The target is a putative MarR-family transcriptional regulator from Lactobacillaceae: MADQTTQLLTAIRAVQEQHEEFKAGFWQFAITNLTSEIPAEIITKFKTLKMTHSEMEILSELTNFDHNLIPYKVLQERVLFSQGMFSRYINRLDKAELITKIKQANNKKEVLLSITETGKYVAKLHADMHRLEREHNENALTSFSPAEIQTTIKVLHSLTNNPMH

The starting design is a 91-residue minibinder: SFFSSSDYRRIRRFLDEAGVDRGLLNESEAQDAVDFLVFSGVSADSSPDEVSEVFEEFFFDDDDYDDDDDDDFDDELLLESFNQTLERYFG

Here is the predicted structure of the unmutated complex.
Amino acid sequence: MADQTTQLLTAIRAVQEQHEEFKAGFWQFAITNLTSEIPAEIITKFKTLKMTHSEMEILSELTNFDHNLIPYKVLQERVLFSQGMFSRYINRLDKAELITKIKQANNKKEVLLSITETGKYVAKLHADMHRLEREHNENALTSFSPAEIQTTIKVLHSLTNNPMH
Amino acid sequence: SFFSSSDYRRIRRFLDEAGVDRGLLNESEAQDAVDFLVFSGVSADSSPDEVSEVFEEFFFDDDDYDDDDDDDFDDELLLESFNQTLERYFG
Repeated sequence: MADQTTQLLTAIRAVQEQHEEFKAGFWQFAITNLTSEIPAEIITKFKTLKMTHSEMEILSELTNFDHNLIPYKVLQERVLFSQGMFSRYINRLDKAELITKIKQANNKKEVLLSITETGKYVAKLHADMHRLEREHNENALTSFSPAEIQTTIKVLHSLTNNPMH
Repeated sequence: SFFSSSDYRRIRRFLDEAGVDRGLLNESEAQDAVDFLVFSGVSADSSPDEVSEVFEEFFFDDDDYDDDDDDDFDDELLLESFNQTLERYFG
């Protein structure tokens, strides 16, 4: 029992590290390998950018709204960044012309965010990379039964449903 | 992968010690900093000055228009922690 718990926790850490390593080359891999449907002038701009995975997530969140327009505070609440880092990411995205900040004349304290066309291409690269990751993981799991997968899910939920605080 | 596993792990341990372990960064923020450092050419062989320059570019951009409430407290603590930790990992 104790040996199996140690083995399980070690395996969980290995999966987490692999996912972090996947994210660590994300932007460079995307602009090198996934640009076949992207206009050349936008690819040229992409080569000048140093995008983080969190900034790409922000752009993807913006595309999830019906009209690609969201209040700053609503977006801030949907992501898990500190307020200072979120502000830095938004400012970096605005400077790169991947989003636009829109101040309301009737509510000067409310800032709305809109994704630009260039920003939509970055969100597409983010989606394509995650699709590739999903396909890779699905292929790795094809030798296991649905019952084995479901049992694994139950084990992982047991570890997360009982927080120490 | 474009990056050496050993460089990635060393840079991640640096960000963990300087930021995450001291409550100055969360895990996602540390990972974003690793991405930025590695994309900017930082490796285990980089000098402390090279790393410091890229770190400051990522965390302390002069072009910010920030609201006053968002930024001021953690910047000084993070920079101090970074400088205390830097020479153990680079150079």

The site combines an acidic helical face (target Glu17, Glu20 and Glu21, beside small Ala24 and Gly25) with a hydrophobic patch (Phe81, Met85, Tyr89) bordered by basic Lys50, Arg88 and Arg92. All structures and binding effects here are computed, not measured.

## Step 1: Four aromatics

Do F2Y, Y8F, F58L and F59L make a better or worse binder? Binder Phe2 touches target Gln28 and Phe29, Tyr8 the acidic helix, and Phe58 and Phe59 target Met85.

A worse one, by prediction, with no reliable pose. The leucines may cover the hydrophobic patch less well, though no edit is isolated.

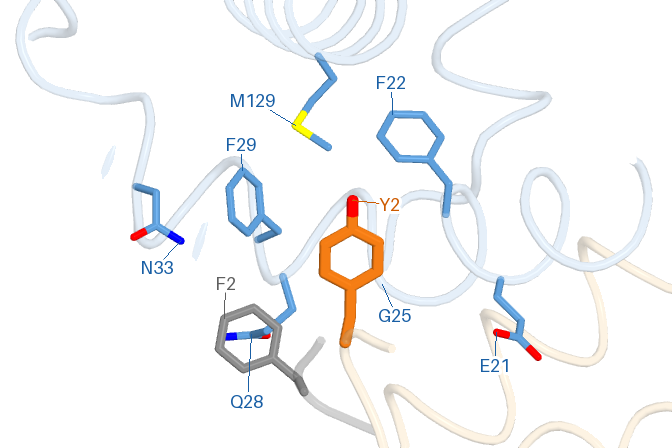
F2Y overlaid on the earlier pose, with the old side chain gray, the new orange, and target residues including Gln28 and Phe29 blue. Only one of the repeated predictions is pictured each time, with dashes for its possible hydrogen bonds; some don't hold up in repeat predictions, and the text doesn't count them.

## Step 2: Shifting charges

Do S5R, R13D and D35Q strengthen the binder's hold? Binder Ser5 grazes target Glu21, Arg13 has no steady partner, and Asp35 touches target Ala24.

Yes, predicted binding strengthens, making this the running best. Binder Arg5 forms a salt bridge with target Glu21, while Gln35 meets target Lys23 and Ala24 and hydrogen-bonds to the His53 backbone. Either gain could contribute.

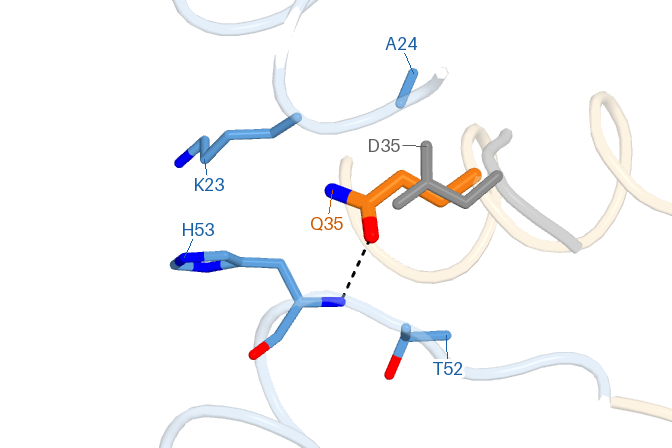
D35Q beside target Lys23, Ala24 and His53.

## Step 3: Length and polarity

Is the F2L, E29D, Q35M, F59Y variant predicted to bind more strongly? Binder Glu29 and Gln35 hydrogen-bond to target Ser82 and His53, respectively; binder Phe2 and Phe59 touch target Phe29 and Met85.

No, it appears to bind far more weakly, without a dependable pose. Aspartate may fall short of target Ser82, and methionine lacks glutamine's hydrogen-bonding amide.

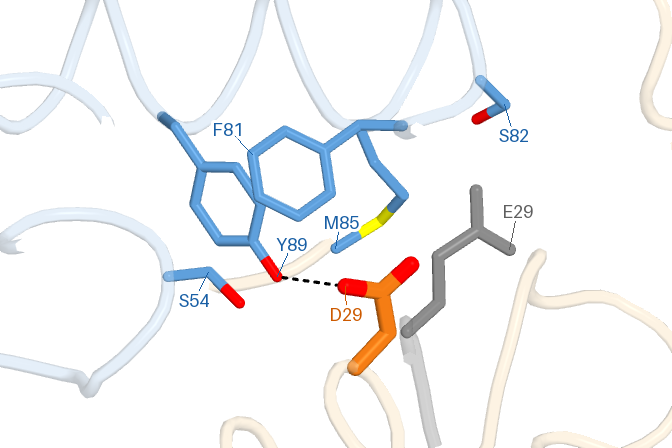
E29D near target Ser82 and Met85.

## Step 4: Two hydroxyls

Do F2Y and Y8F alone reduce binding? Binder Phe2 lies against target Gln28 and Phe29, and Tyr8 against target Glu21 and Ala24.

No, predicted binding increases, and both are kept. Binder Tyr2 adds a hydrogen bond to target Asn33, and Phe8 adds contact with target Glu20. This points to the leucines as step 1's likely problem, although the background has changed.

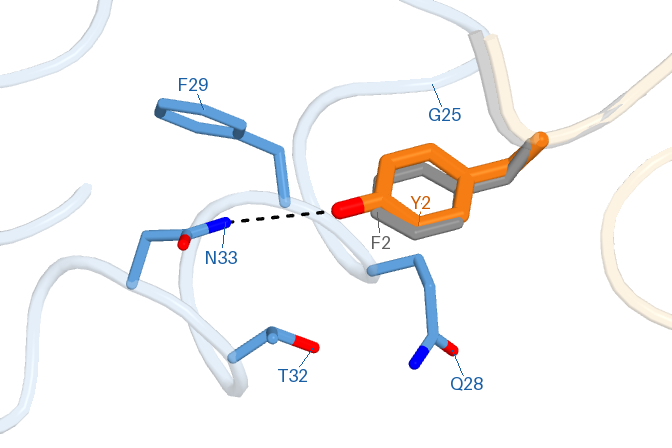
F2Y beside target Gln28, Phe29 and Asn33.

## Step 5: Redistributing bulk

Do S28W, Y65L and F73W cost any binding? Binder Ser28 skims target Ser54 and Phe81; binder loop residues Tyr65 and Phe73 touch target Asn91 and Met85, respectively.

Yes, the predicted loss is large. The tryptophans may crowd the interface, but there is no trustworthy pose to check.

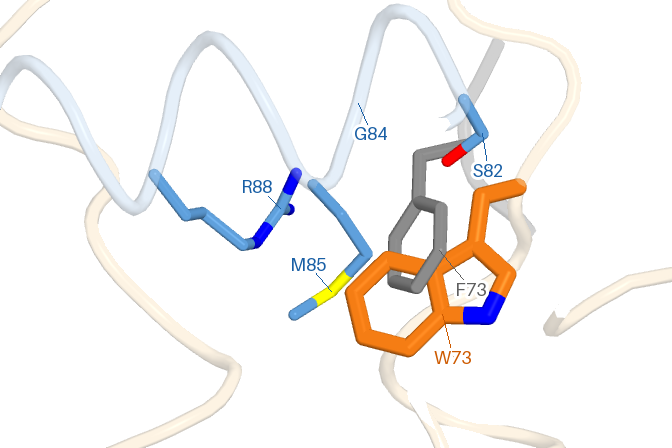
F73W near target Met85 and Arg88.

## Step 6: Two loop positions

Do F3I and D66E make the binder better or worse? Binder Phe3 covers target Glu21, Ala24 and Gly25, while Asp66 brushes target Lys103.

Worse, as modelled. Neither new residue holds a contact. A flat ring probably lies over alanine and glycine better than branched isoleucine does.

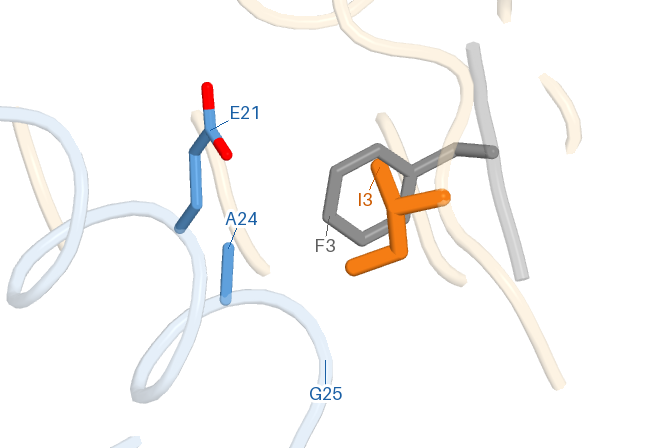
F3I beside target Glu21, Ala24 and Gly25.

## Step 7: Replacing rings

Do Y2L, F3D, F36E and F59Y tighten the binder's grip? Binder Tyr2 and Phe3 cover the target's Glu21–Asn33 stretch; binder Phe36 and Phe59 touch target Lys50 and Met85, respectively.

No, computed binding is much weaker, and the pose is uncertain. Lost ring packing and an aspartate near target Glu21 are plausible causes.

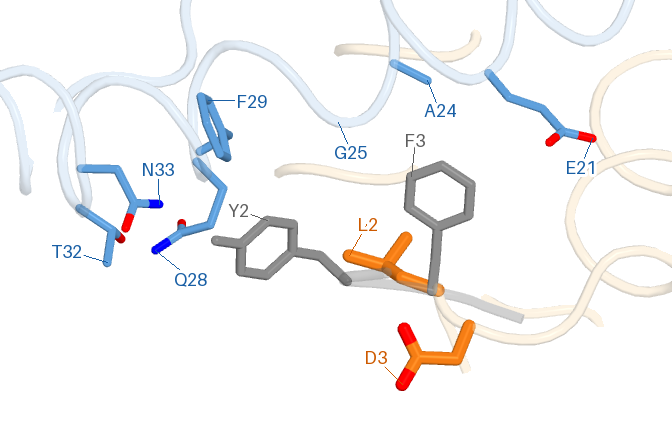
Y2L and F3D overlaid on the earlier pose, near target Glu21, Gly25 and Phe29.

## Step 8: Around the acidic face

Is the F3Y, R5F, Q31N, F60D variant expected to bind more strongly? Binder Phe3 and Arg5 engage target Glu21, Gln31 touches target Glu20, and Phe60 grazes target Arg88.

No, it is predicted to bind far more weakly. Binder Tyr3 and Asp60 find no steady partner. Phe5 touches target Glu17 but cannot form a salt bridge. These losses seemingly outweigh binder Asn31's hydrogen bond to target Glu20.

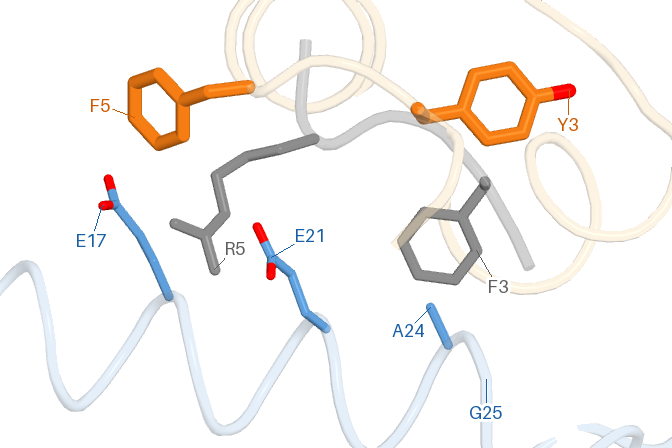
F3Y and R5F near target Glu17, Glu21 and Ala24.

## Step 9: Aromatics in the loops

Do Y2T, N26W and D61Y reduce binding? Binder Tyr2 hydrogen-bonds to target Asn33, and Asn26 to the target's Leu80 backbone; Asp61 skims target Arg88 and Lys95.

Yes, predicted binding falls sharply. Binder Trp26 reaches target Phe81, and Tyr61 target Arg92 and Lys95, but Thr2 disengages. The new packing apparently cannot replace what is lost.

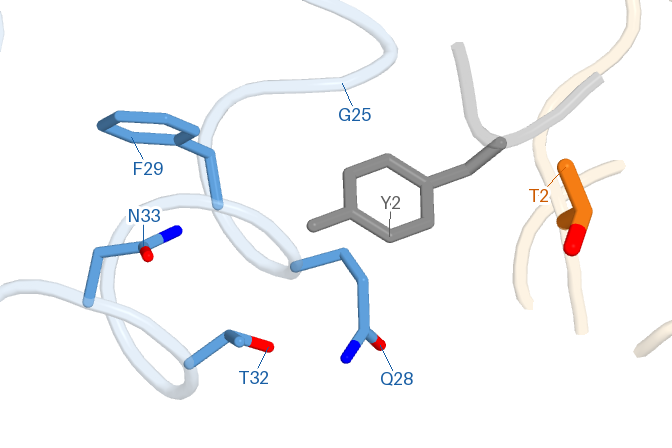
Y2T near target Gln28, Phe29 and Asn33.

## Step 10: Three rings and an acid

Is there a cost to F8W, N26F, E29Y and F60D? Binder Phe8 rests on the acidic helix, Asn26 and Glu29 hydrogen-bond to the target's Leu80–Ser82 loop, and Phe60 brushes target Arg88.

Yes, a large predicted cost, and no clear pose emerges. Bulky rings may disrupt the hydrogen bonds to that loop.

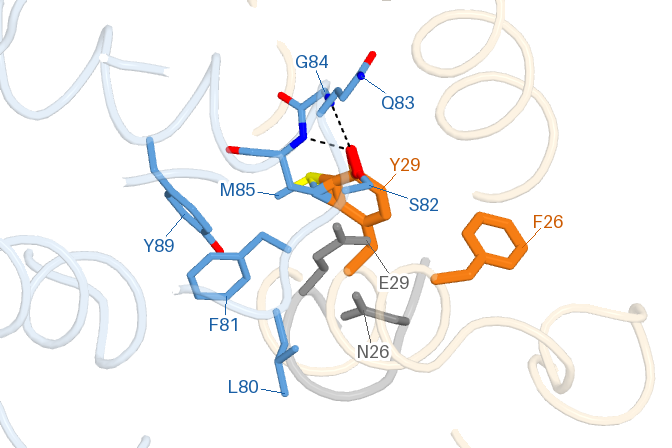
E29Y and N26F near target Leu80, Phe81 and Ser82.

## Step 11: Two arginines and a tyrosine

Do R5K, R12Y and Y65W yield a better or worse binder? Binder Arg5 and Arg12 form salt bridges with target Glu21 and Glu17, respectively; Tyr65 touches target Asn91.

A far worse one, by prediction. Binder Lys5 touches target Glu21 without bridging, while Tyr12 and Trp65 lack steady contacts. Losing both charge pairs probably matters.

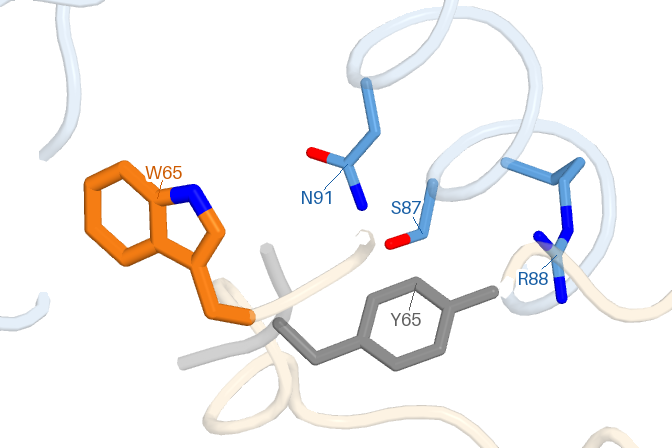
Y65W near target Ser87, Arg88 and Asn91.

## Step 12: The binder's acidic loop

Do D69P and F73Y strengthen binding? Binder Asp69 lightly touches target Tyr72 and Ser87, and Phe73 leans on target Met85.

No, modelled binding weakens. Binder Pro69 has no stable contact, while Tyr73 meets target Gly84 and Met85. The contacts do not explain the decline.

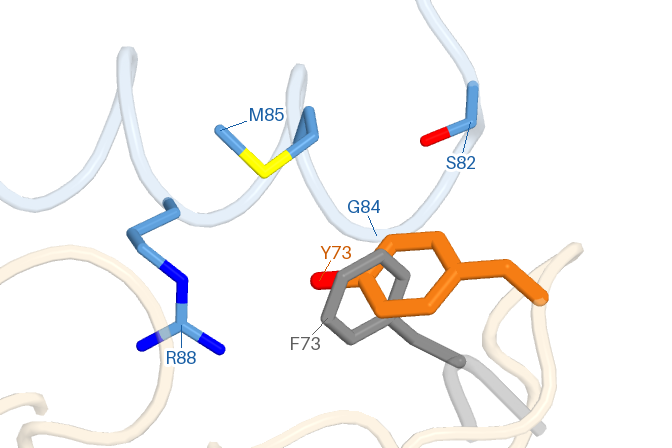
F73Y beside target Gly84 and Met85.

## Step 13: Position 39

Is the F39L variant predicted to bind more strongly? Phe39, on the binder's second helix, contacts target Trp27, Gln28 and Lys50.

Yes, it appears to, and it becomes the running best. Binder Leu39 retains target Trp27 and Lys50. No new contact explains the gain; the smaller side chain may simply fit more comfortably.

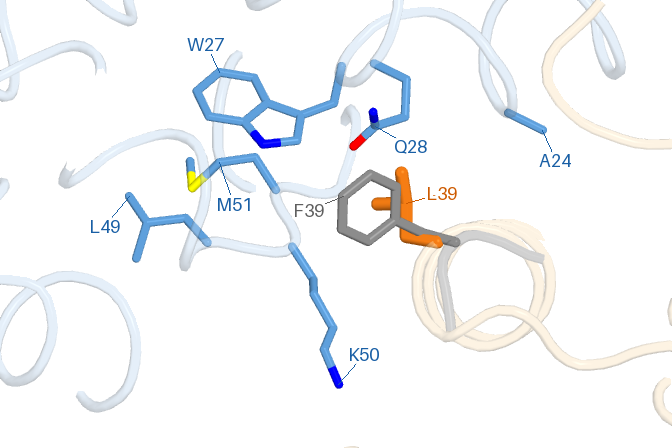
F39L beside target Trp27, Gln28 and Lys50.

## Step 14: Smaller side chains

Do F58V and D70S reduce binding? Phe58, on the binder's third helix, sits against target Met85 and Tyr89; binder Asp70 has no lasting contact.

Yes, predicted binding drops greatly, leaving no reliable pose. Valine is probably too short to cover this patch, though D70S may contribute.

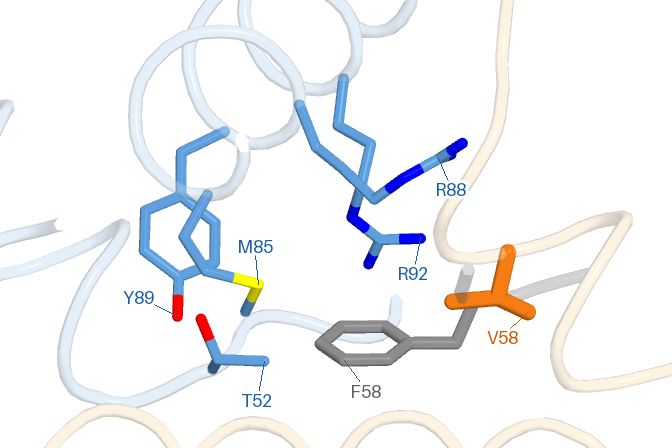
F58V near target Met85, Tyr89 and Arg92.

## Step 15: Position 8

Does F8S cost anything? Phe8, on the binder's first helix, spans target Glu20, Glu21 and Ala24.

Yes, much predicted binding is lost. Binder Ser8 keeps none of those contacts. This lone edit suggests that even an acidic face rewards nonpolar packing, against alanine and the glutamates' carbon stems.

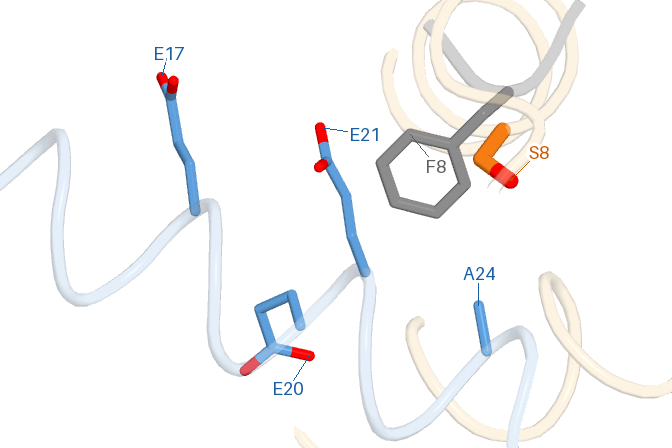
F8S near target Glu20, Glu21 and Ala24.

## Step 16: Helix and loop

Do E27R, S28Q, D67Y and F73L leave the binder better or worse? Binder Glu27 and Asp67 lack steady partners, Ser28 grazes target Ser54 and Phe81, and Phe73 touches target Met85.

Better, as computed, and all four are kept. Binder Gln28 hydrogen-bonds to target Ser54 and rests on Phe81, while binder Tyr67 reaches target Tyr72 and Val111. Binder Leu73 retains target Met85, and Arg27 stays unengaged. The broader interface likely helps, but no single edit can be credited.

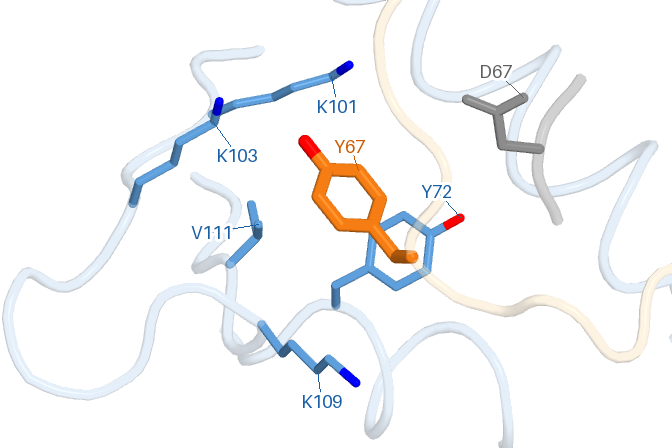
D67Y near target Tyr72 and Val111, with the old binder overlaid on the new pose.

## What this target wants

The overall best comes from step 16 and is predicted to bind far better than the start. It carries F2Y, S5R, Y8F, R13D, E27R, S28Q, D35Q, F39L, D67Y and F73L: SYFSRSDFRRIRDFLDEAGVDRGLLNRQEAQDAVQFLVLSGVSADSSPDEVSEVFEEFFFDDDDYDYDDDDDLDDELLLESFNQTLERYFG

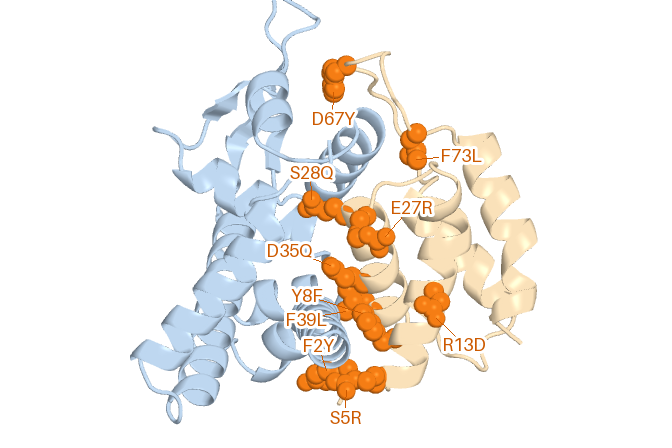
The final complex, with the target pale blue, the binder pale orange and side chains changed from the start as orange spheres.

Along the target's acidic helix, the predictions favor binder rings at 2, 3 and 8, with Phe8 the most directly supported, and arginines at 5, 9 and 12 for salt bridges. On the binder's second helix, they favor hydrogen-bonding Gln28, Glu29 and Gln35 alongside the unedited Asp32, and leucine over phenylalanine at 39. Binder Phe58, Phe59 and Leu73 give target Met85 hydrophobic cover, and binder Tyr67 extends the interface.

The predictions disfavor serine at binder position 8. Less certainly, because those edits come in groups, they also disfavor removing the rings at 2, 3 or 58, replacing Arg5, Arg12 or Glu29, and placing tryptophan at 28 or 73.